# Antibody replacements against a YlzJ-like protein

A proline closes the sequence of this target, a YlzJ-like protein from Bacilli. It shares the modelled binding site with short strands and with loops that mix charged and hydrophobic side chains.

Target: MILYTPLTQEEIFPEEENTNREYITYEGRSICVDKTAEGRYQLVQLLSTDPQDFLDDKFTPGRILP

Starting antibody Fv: VH: EVQLVESGGGLVQPGRSLRLSCTASGFTLTYETMSWVRQAPGKGLEWVAEITDFEGNIHTEYAESVKGRFTISRDDSKSIVYLQMNSLRTEDTALYYCTRTDFELIKETKTLYSYMDVWGKGTTVTVSS VL: DIQMTQSPSSVSASVGDRVTITCRASQSISSALNWYQQKPGKAPKLLIYAASYLQSGVPSRFSGSGSGTDFTLTISSLQPEDFASYFCQQKLSTPYTFGGGTKVEME

Structure prediction before any mutation:
Amino acid sequence: MILYTPLTQEEIFPEEENTNREYITYEGRSICVDKTAEGRYQLVQLLSTDPQDFLDDKFTPGRILP
Amino acid sequence: EVQLVESGGGLVQPGRSLRLSCTASGFTLTYETMSWVRQAPGKGLEWVAEITDFEGNIHTEYAESVKGRFTISRDDSKSIVYLQMNSLRTEDTALYYCTRTDFELIKETKTLYSYMDVWGKGTTVTVSS
Amino acid sequence: DIQMTQSPSSVSASVGDRVTITCRASQSISSALNWYQQKPGKAPKLLIYAASYLQSGVPSRFSGSGSGTDFTLTISSLQPEDFASYFCQQKLSTPYTFGGGTKVEME
């Protein structure tokens, strides 16, 4: 059973004043990230249709991507 | 100036253990993604394991052929990445490379790509009776 | 797992020749494809990432193309230092599999 559906970036993150947020692809999944002061990306939200991806700890919100 | 130097290879009998070390210099190991890749004699390349430090949260992944037998770890204060290899088999015989993975967001595709930009010279592991 | 099929396994060529190496993925990897060069007795060296982006310091005679499942590495005019083995690698998802390699040899 698939409990998740893909959403557009506009449906998940309506245009707001947070200019550091970007929507990118990482390892074939869409993610929302914030750019840190050090120039790295912090994962805000995983946008996936595969429930198993939400169990993968590399996609945990708050993680700093390389 | 960026370098990776592997050590700890040798000749061992099947079923024994060996620990490889990868000493990093010219960059700070903290937060870096590091991997082991092996090459059997006269053969192609096989990814073995990867370790990433997400600000103290260690993420590791393994090739199925080594899962449960090999453990990748790191000591950032010493700038060393380790590969502990237990229950060695003859098919583990290879030249083992330490690699660093770099990442680049390509704006045109909005995709974060990765690649192994730094390789050591490797250390040889021979598993033989 | 994503299988990478590389062809040819070897090619004999002369300095100045155009050499083309292909890599096919068992499923779409978008553009998550890297190319590495390995000279005898040496570690691999990154040439191209993201299918078509040339790594810093790599001569412009090297180029990559493709997306999805079919990728090519082209050496427009082979130089003496280009006799080596070449490997593709998918980096869409683990395990990050490599192609079987292509050995480019002097005829």

All structures and binding outcomes here come from computation, and none has been measured. Numbering runs sequentially along each chain rather than following an antibody scheme.

## Heavy-chain F54N

Heavy-chain F54, in CDR-H2, rests against target R63, I64 and P66. F54N leaves the predicted hold on the target about as it was, so the starting design stays.

Asparagine loses target P66 but keeps R63 and I64, and it hydrogen-bonds to the I64 backbone. The polar contact may offset the lost ring.

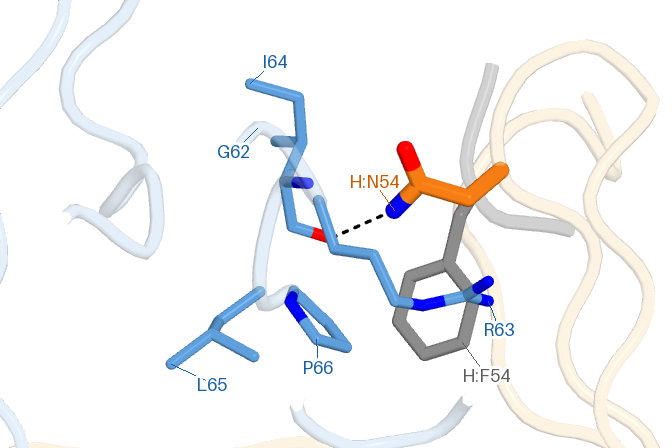
Heavy-chain F54N, with the old side chain gray, the new one orange and target G62 through P66 blue. These views use one predicted model apiece and draw its polar contacts as dashes; the description keeps to bonds found in a majority of the models.

## Heavy-chain L112R

Heavy-chain L112, in CDR-H3, pairs its backbone with target T25 and lies against Y26 and L65. This candidate is predicted to bind better, and it becomes the best design so far.

Arginine keeps target T25 and Y26 and reaches the P66 backbone with a hydrogen bond, a plausible source of the gain. Elsewhere, heavy-chain T52 meets target P66, and heavy-chain E55 forms a salt bridge with target R40.

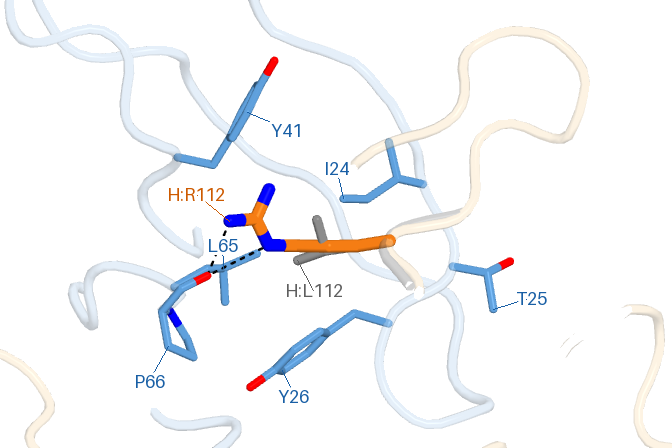
Heavy-chain L112R near target T25, Y26, L65 and P66.

## Heavy-chain H59W + F103W + light-chain L92F

Heavy-chain H59 hydrogen-bonds to target D57 and touches K58, heavy-chain F103 sits against target P66, and light-chain L92 pairs backbones with target G28. With all three enlarged, modelled binding strength seems lower than for the best design so far, and the candidate is dropped.

The pose shifts. Heavy-chain W59 trades its partners for target R63, heavy-chain W103 only grazes the target, and light-chain F92 touches target E27 and G28 without the backbone bond. The added bulk may fit poorly, but no single replacement can be blamed.

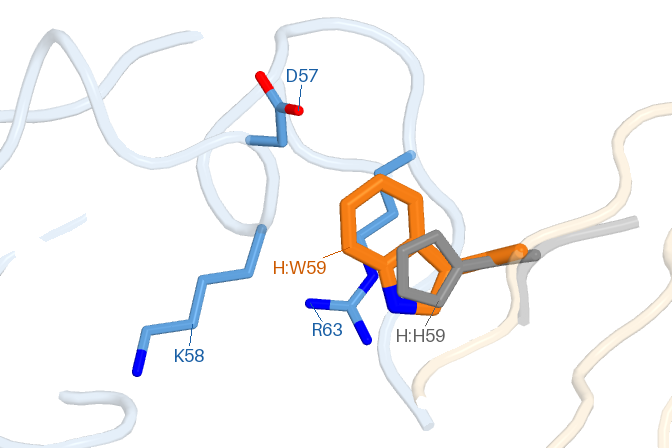
Heavy-chain H59W near target D57, K58 and R63, with the earlier binder laid onto the new pose.

## Heavy-chain F54N alongside R112

Heavy-chain F54 now touches target K58, R63 and P66. With asparagine in its place, the computed hold is neither tighter nor looser, so phenylalanine stays.

The hydrogen bond to the target I64 backbone appears again, while heavy-chain E55 loses its salt bridge with target R40. Gains and losses may cancel.

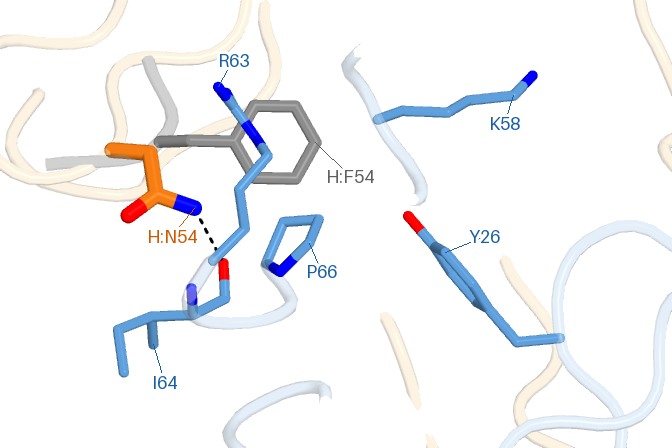
Heavy-chain F54N near target K58, R63, I64 and P66.

## Heavy-chain F103L

Heavy-chain F103 sets its CDR-H3 ring against target P66. F103L makes predicted binding far weaker and is not kept.

The candidate cannot be placed reliably on the target, so its contacts are unknown. Aromatic faces often pack well against proline, and leucine may be a poor substitute for one.

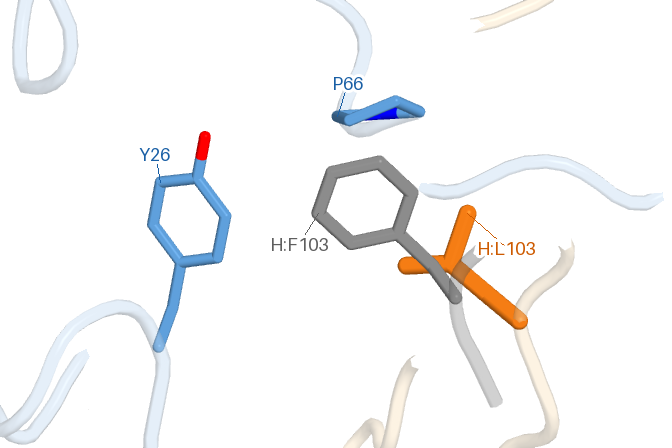
Heavy-chain F103L near target Y26 and P66.

## Heavy-chain K110R

Heavy-chain K110 pairs its backbone with target T25, and K110R preserves its positive charge. In short, the prediction is far worse, and lysine stays.

No dependable pose emerges. Arginine could in principle make the same backbone bond, so the contacts do not explain the loss.

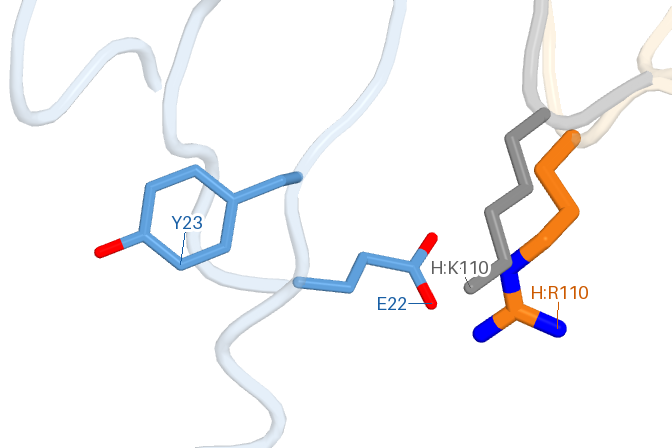
Heavy-chain K110R, laid onto the earlier design's pose, near target E22 and Y23.

## Heavy-chain R112V

Heavy-chain R112 touches target Y26 and hydrogen-bonds to the backbones of T25 and P66. R112V leaves the modelled hold looser than in the best design so far, so arginine remains.

Valine retains target T25 and Y26 but loses the bond to P66, and heavy-chain T52 also parts from that proline. The side chain is probably too short for this space.

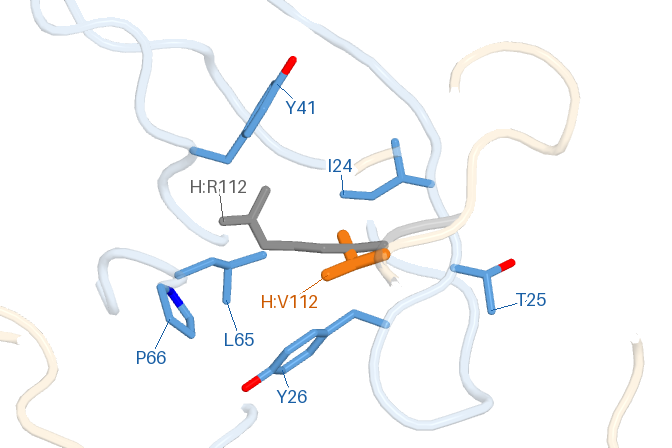
Heavy-chain R112V near target T25, Y26 and P66.

## Heavy-chain T33Y + L105F + R112I

Heavy-chain T33 only brushes target P66, heavy-chain L105 lies against target I24 and Y41, and heavy-chain R112 spans target T25, Y26 and P66. This candidate is expected to bind worse and is set aside.

Heavy-chain Y33 hydrogen-bonds to target Y26 and R63, heavy-chain F105 keeps leucine's partners, and heavy-chain I112 adds target I24 and L65. However, heavy-chain positions 52, 54 and 112 all lose target P66. That may outweigh the gains, although the replacements cannot be judged separately.

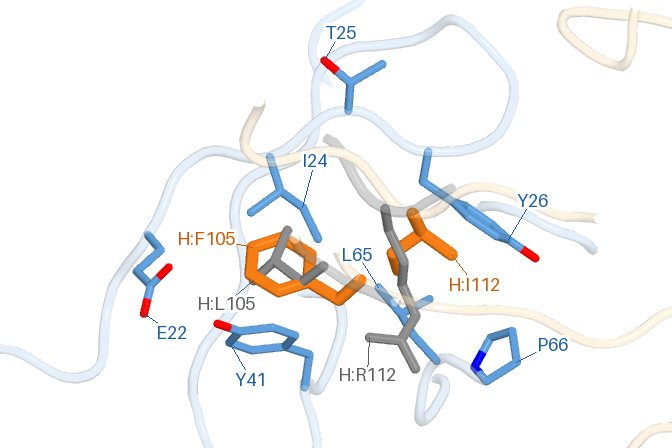
Heavy-chain R112I + L105F near target I24, Y26, Y41, L65 and P66.

## Heavy-chain T111V

Heavy-chain T111 leans on target T25, and T111V exchanges its hydroxyl for a methyl. Computed binding strength seems far lower than for the best design so far, so threonine stays.

The resulting pose is too uncertain to read. Since the side chains are similar in shape, the hydroxyl may matter, perhaps by supporting the loop's conformation.

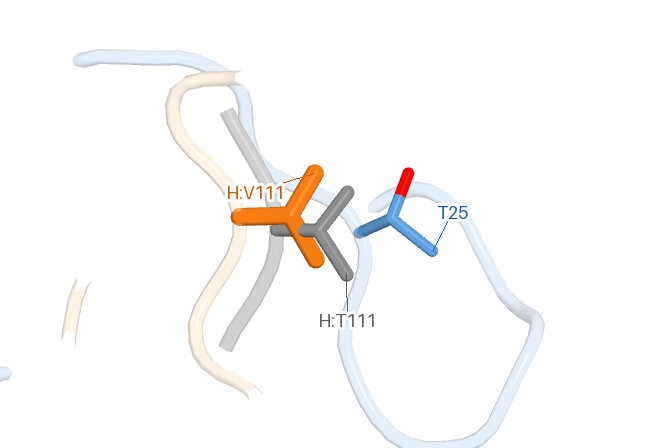
Heavy-chain T111V, laid onto the earlier design's pose, beside target T25.

## Light-chain L92N

Light-chain L92, in CDR-L3, touches target G28 and pairs with its backbone. The predicted effect of L92N is a tighter hold, and it is carried forward.

Asparagine keeps the backbone bond and gives up the packing, so no new contact explains the gain. A polar side chain may better suit this target loop, where E27 and R29 flank the glycine.

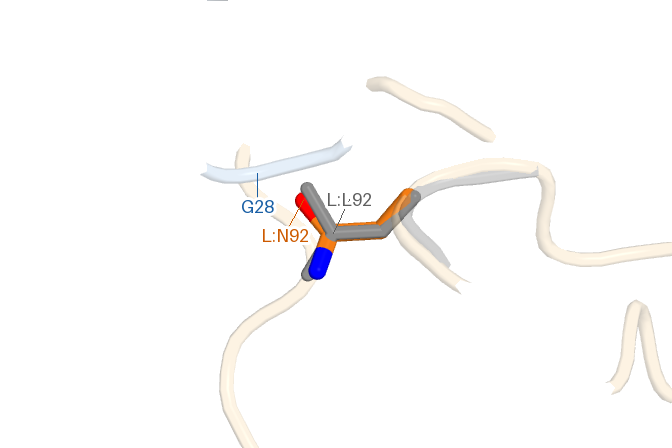
Light-chain L92N beside target G28.

## Heavy-chain F54V + N57S + H59R

Heavy-chain F54 touches target K58, R63 and P66, heavy-chain N57 touches target R63, and heavy-chain H59 contacts target D57 and K58. Together, the replacements make predicted binding little different and are not kept.

Heavy-chain V54 meets target I64 and P66, and heavy-chain S57 hydrogen-bonds to target R63. Heavy-chain R59 forms a salt bridge with target D57 but also approaches the positive K58, so repulsion may offset attraction.

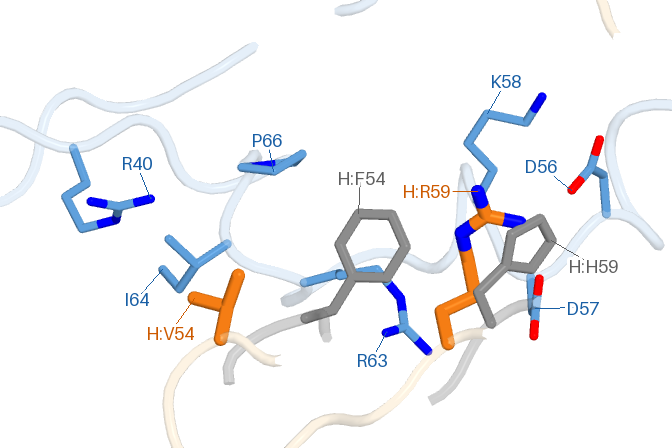
Heavy-chain F54V + H59R near target D57, K58, I64 and P66.

## Heavy-chain F54D

F54D puts a negative charge where heavy-chain F54 meets target K58, R63 and P66. In a word, the prediction is neutral, and the best design so far is unchanged.

Aspartate touches target I64 and hydrogen-bonds to its backbone, but heavy-chain E55 loses target R40 and I64. As with asparagine, this looks like an even trade.

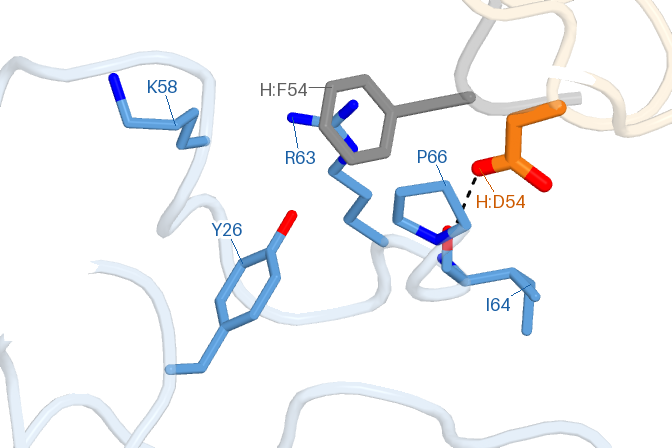
Heavy-chain F54D near target K58, R63, I64 and P66.

## Heavy-chain R112L + S114T + light-chain N92R

Heavy-chain R112 contacts target T25, Y26, L65 and P66, heavy-chain S114 has no steady partner, and light-chain N92 pairs backbones with target G28. These replacements leave the modelled hold tighter, and all are carried forward.

Heavy-chain L112 keeps the backbone pairing and nestles among target Y26, Y41 and L65, while heavy-chain T114 reaches target P66. Light-chain R92 hydrogen-bonds to the target E27 backbone, despite the like charge of R29 nearby. Heavy-chain E32 also gains a salt bridge with target R40. Threonine may make up for arginine's lost contact with the proline, but none of the replacements is isolated here.

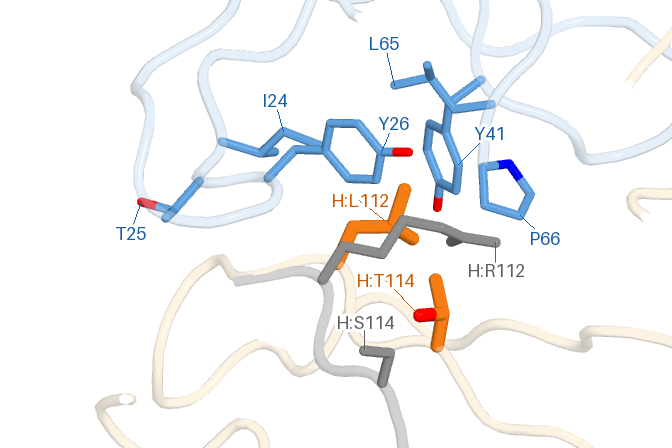
Heavy-chain R112L + S114T near target Y26, Y41, L65 and P66.

## Heavy-chain T101A

Heavy-chain T101 makes only glancing contact with target P66. The alanine candidate is predicted to bind worse, so threonine stays.

Alanine grazes the same proline, leaving the loss unexplained by contacts. Threonine may help shape the base of CDR-H3.

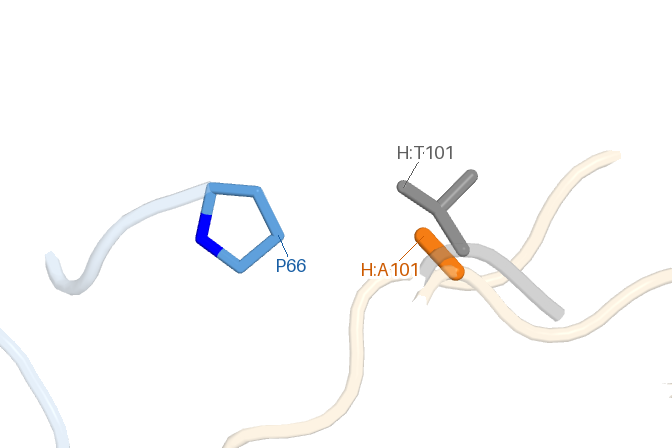
Heavy-chain T101A near target P66.

## Heavy-chain Y31W

Heavy-chain Y31, in CDR-H1, lies against target R40 and I64. With tryptophan, expected binding strength seems level with the best design so far, and tyrosine is retained.

Tryptophan exchanges target I64 for E38 and adds a backbone hydrogen bond to R40. Either ring appears able to cover that arginine.

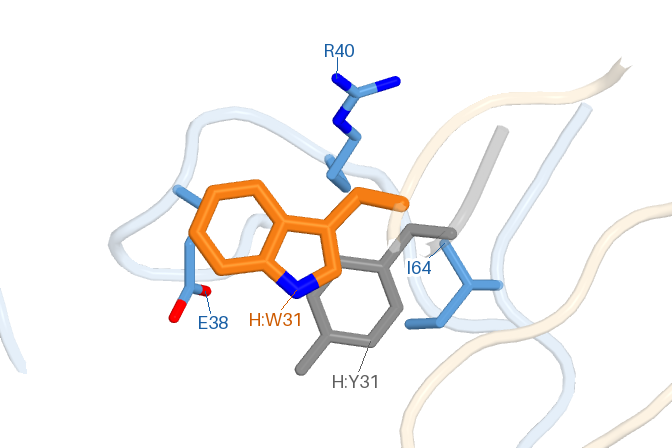
Heavy-chain Y31W near target E38, R40 and I64.

## Heavy-chain F54D alongside L112 and T114

Heavy-chain F54 now touches only target I64. Here F54D makes predicted binding stronger, and it is kept.

Aspartate contacts target R63 and I64 and bonds to the I64 backbone. Heavy-chain E55 gains target I64 and heavy-chain H59 hydrogen-bonds to target D57, though heavy-chain E61 loses its salt bridge with target K58. The ring has less packing to give up in this setting, which may explain why a previously neutral replacement helps.

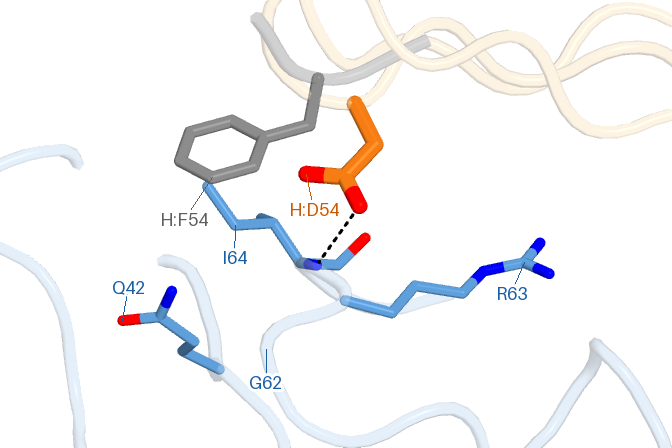
Heavy-chain F54D near target Q42, G62, R63 and I64.

## The resulting design

Best design overall: VH: EVQLVESGGGLVQPGRSLRLSCTASGFTLTYETMSWVRQAPGKGLEWVAEITDDEGNIHTEYAESVKGRFTISRDDSKSIVYLQMNSLRTEDTALYYCTRTDFELIKETKTLYTYMDVWGKGTTVTVSS VL: DIQMTQSPSSVSASVGDRVTITCRASQSISSALNWYQQKPGKAPKLLIYAASYLQSGVPSRFSGSGSGTDFTLTISSLQPEDFASYFCQQKRSTPYTFGGGTKVEME

It differs from the start by heavy-chain F54D + S114T + light-chain L92R, with heavy-chain position 112 back at leucine. It is predicted to bind far better than the start, and its interface is modelled with confidence.

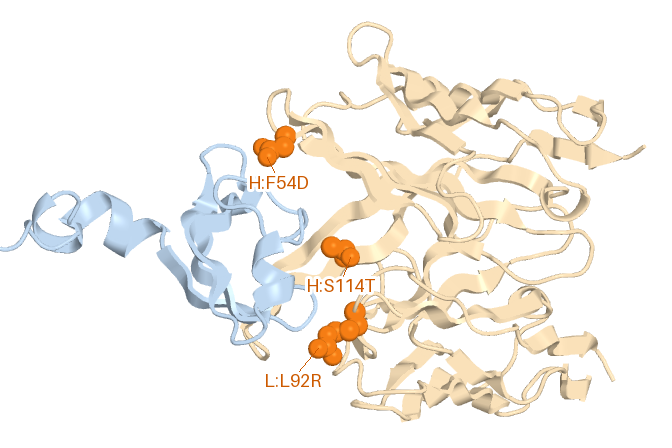
The final complex, with the target pale blue, the binder pale orange and side chains that differ from the start as orange spheres.

## What this target wants from a binder

The predictions favor an interface built on CDR-H3. Heavy-chain K110 and L112 pair backbones with target T25, while heavy-chain L105 and L112 cover the hydrophobic patch of target I24, Y26, Y41 and L65. Target P66 appears to want the ring of heavy-chain F103, supported by either heavy-chain R112 or, in the final combination, T114.

Around this core, the predictions favor a polar residue at light-chain 92 and accept tyrosine or tryptophan at heavy-chain 31. Heavy-chain 54 is tolerant, and the benefit of aspartate there depends on the rest of the design. In the final model, the acidic heavy-chain E32 and E50 pair with target R40 and K58 respectively, and light-chain Y96 hydrogen-bonds to target E27 and K58.

The predictions argue against valine at heavy-chain 112 and against adding several bulky rings at once. They also favor leaving heavy-chain T101 and especially F103, K110 and T111 alone, since even modest replacements there weaken computed binding.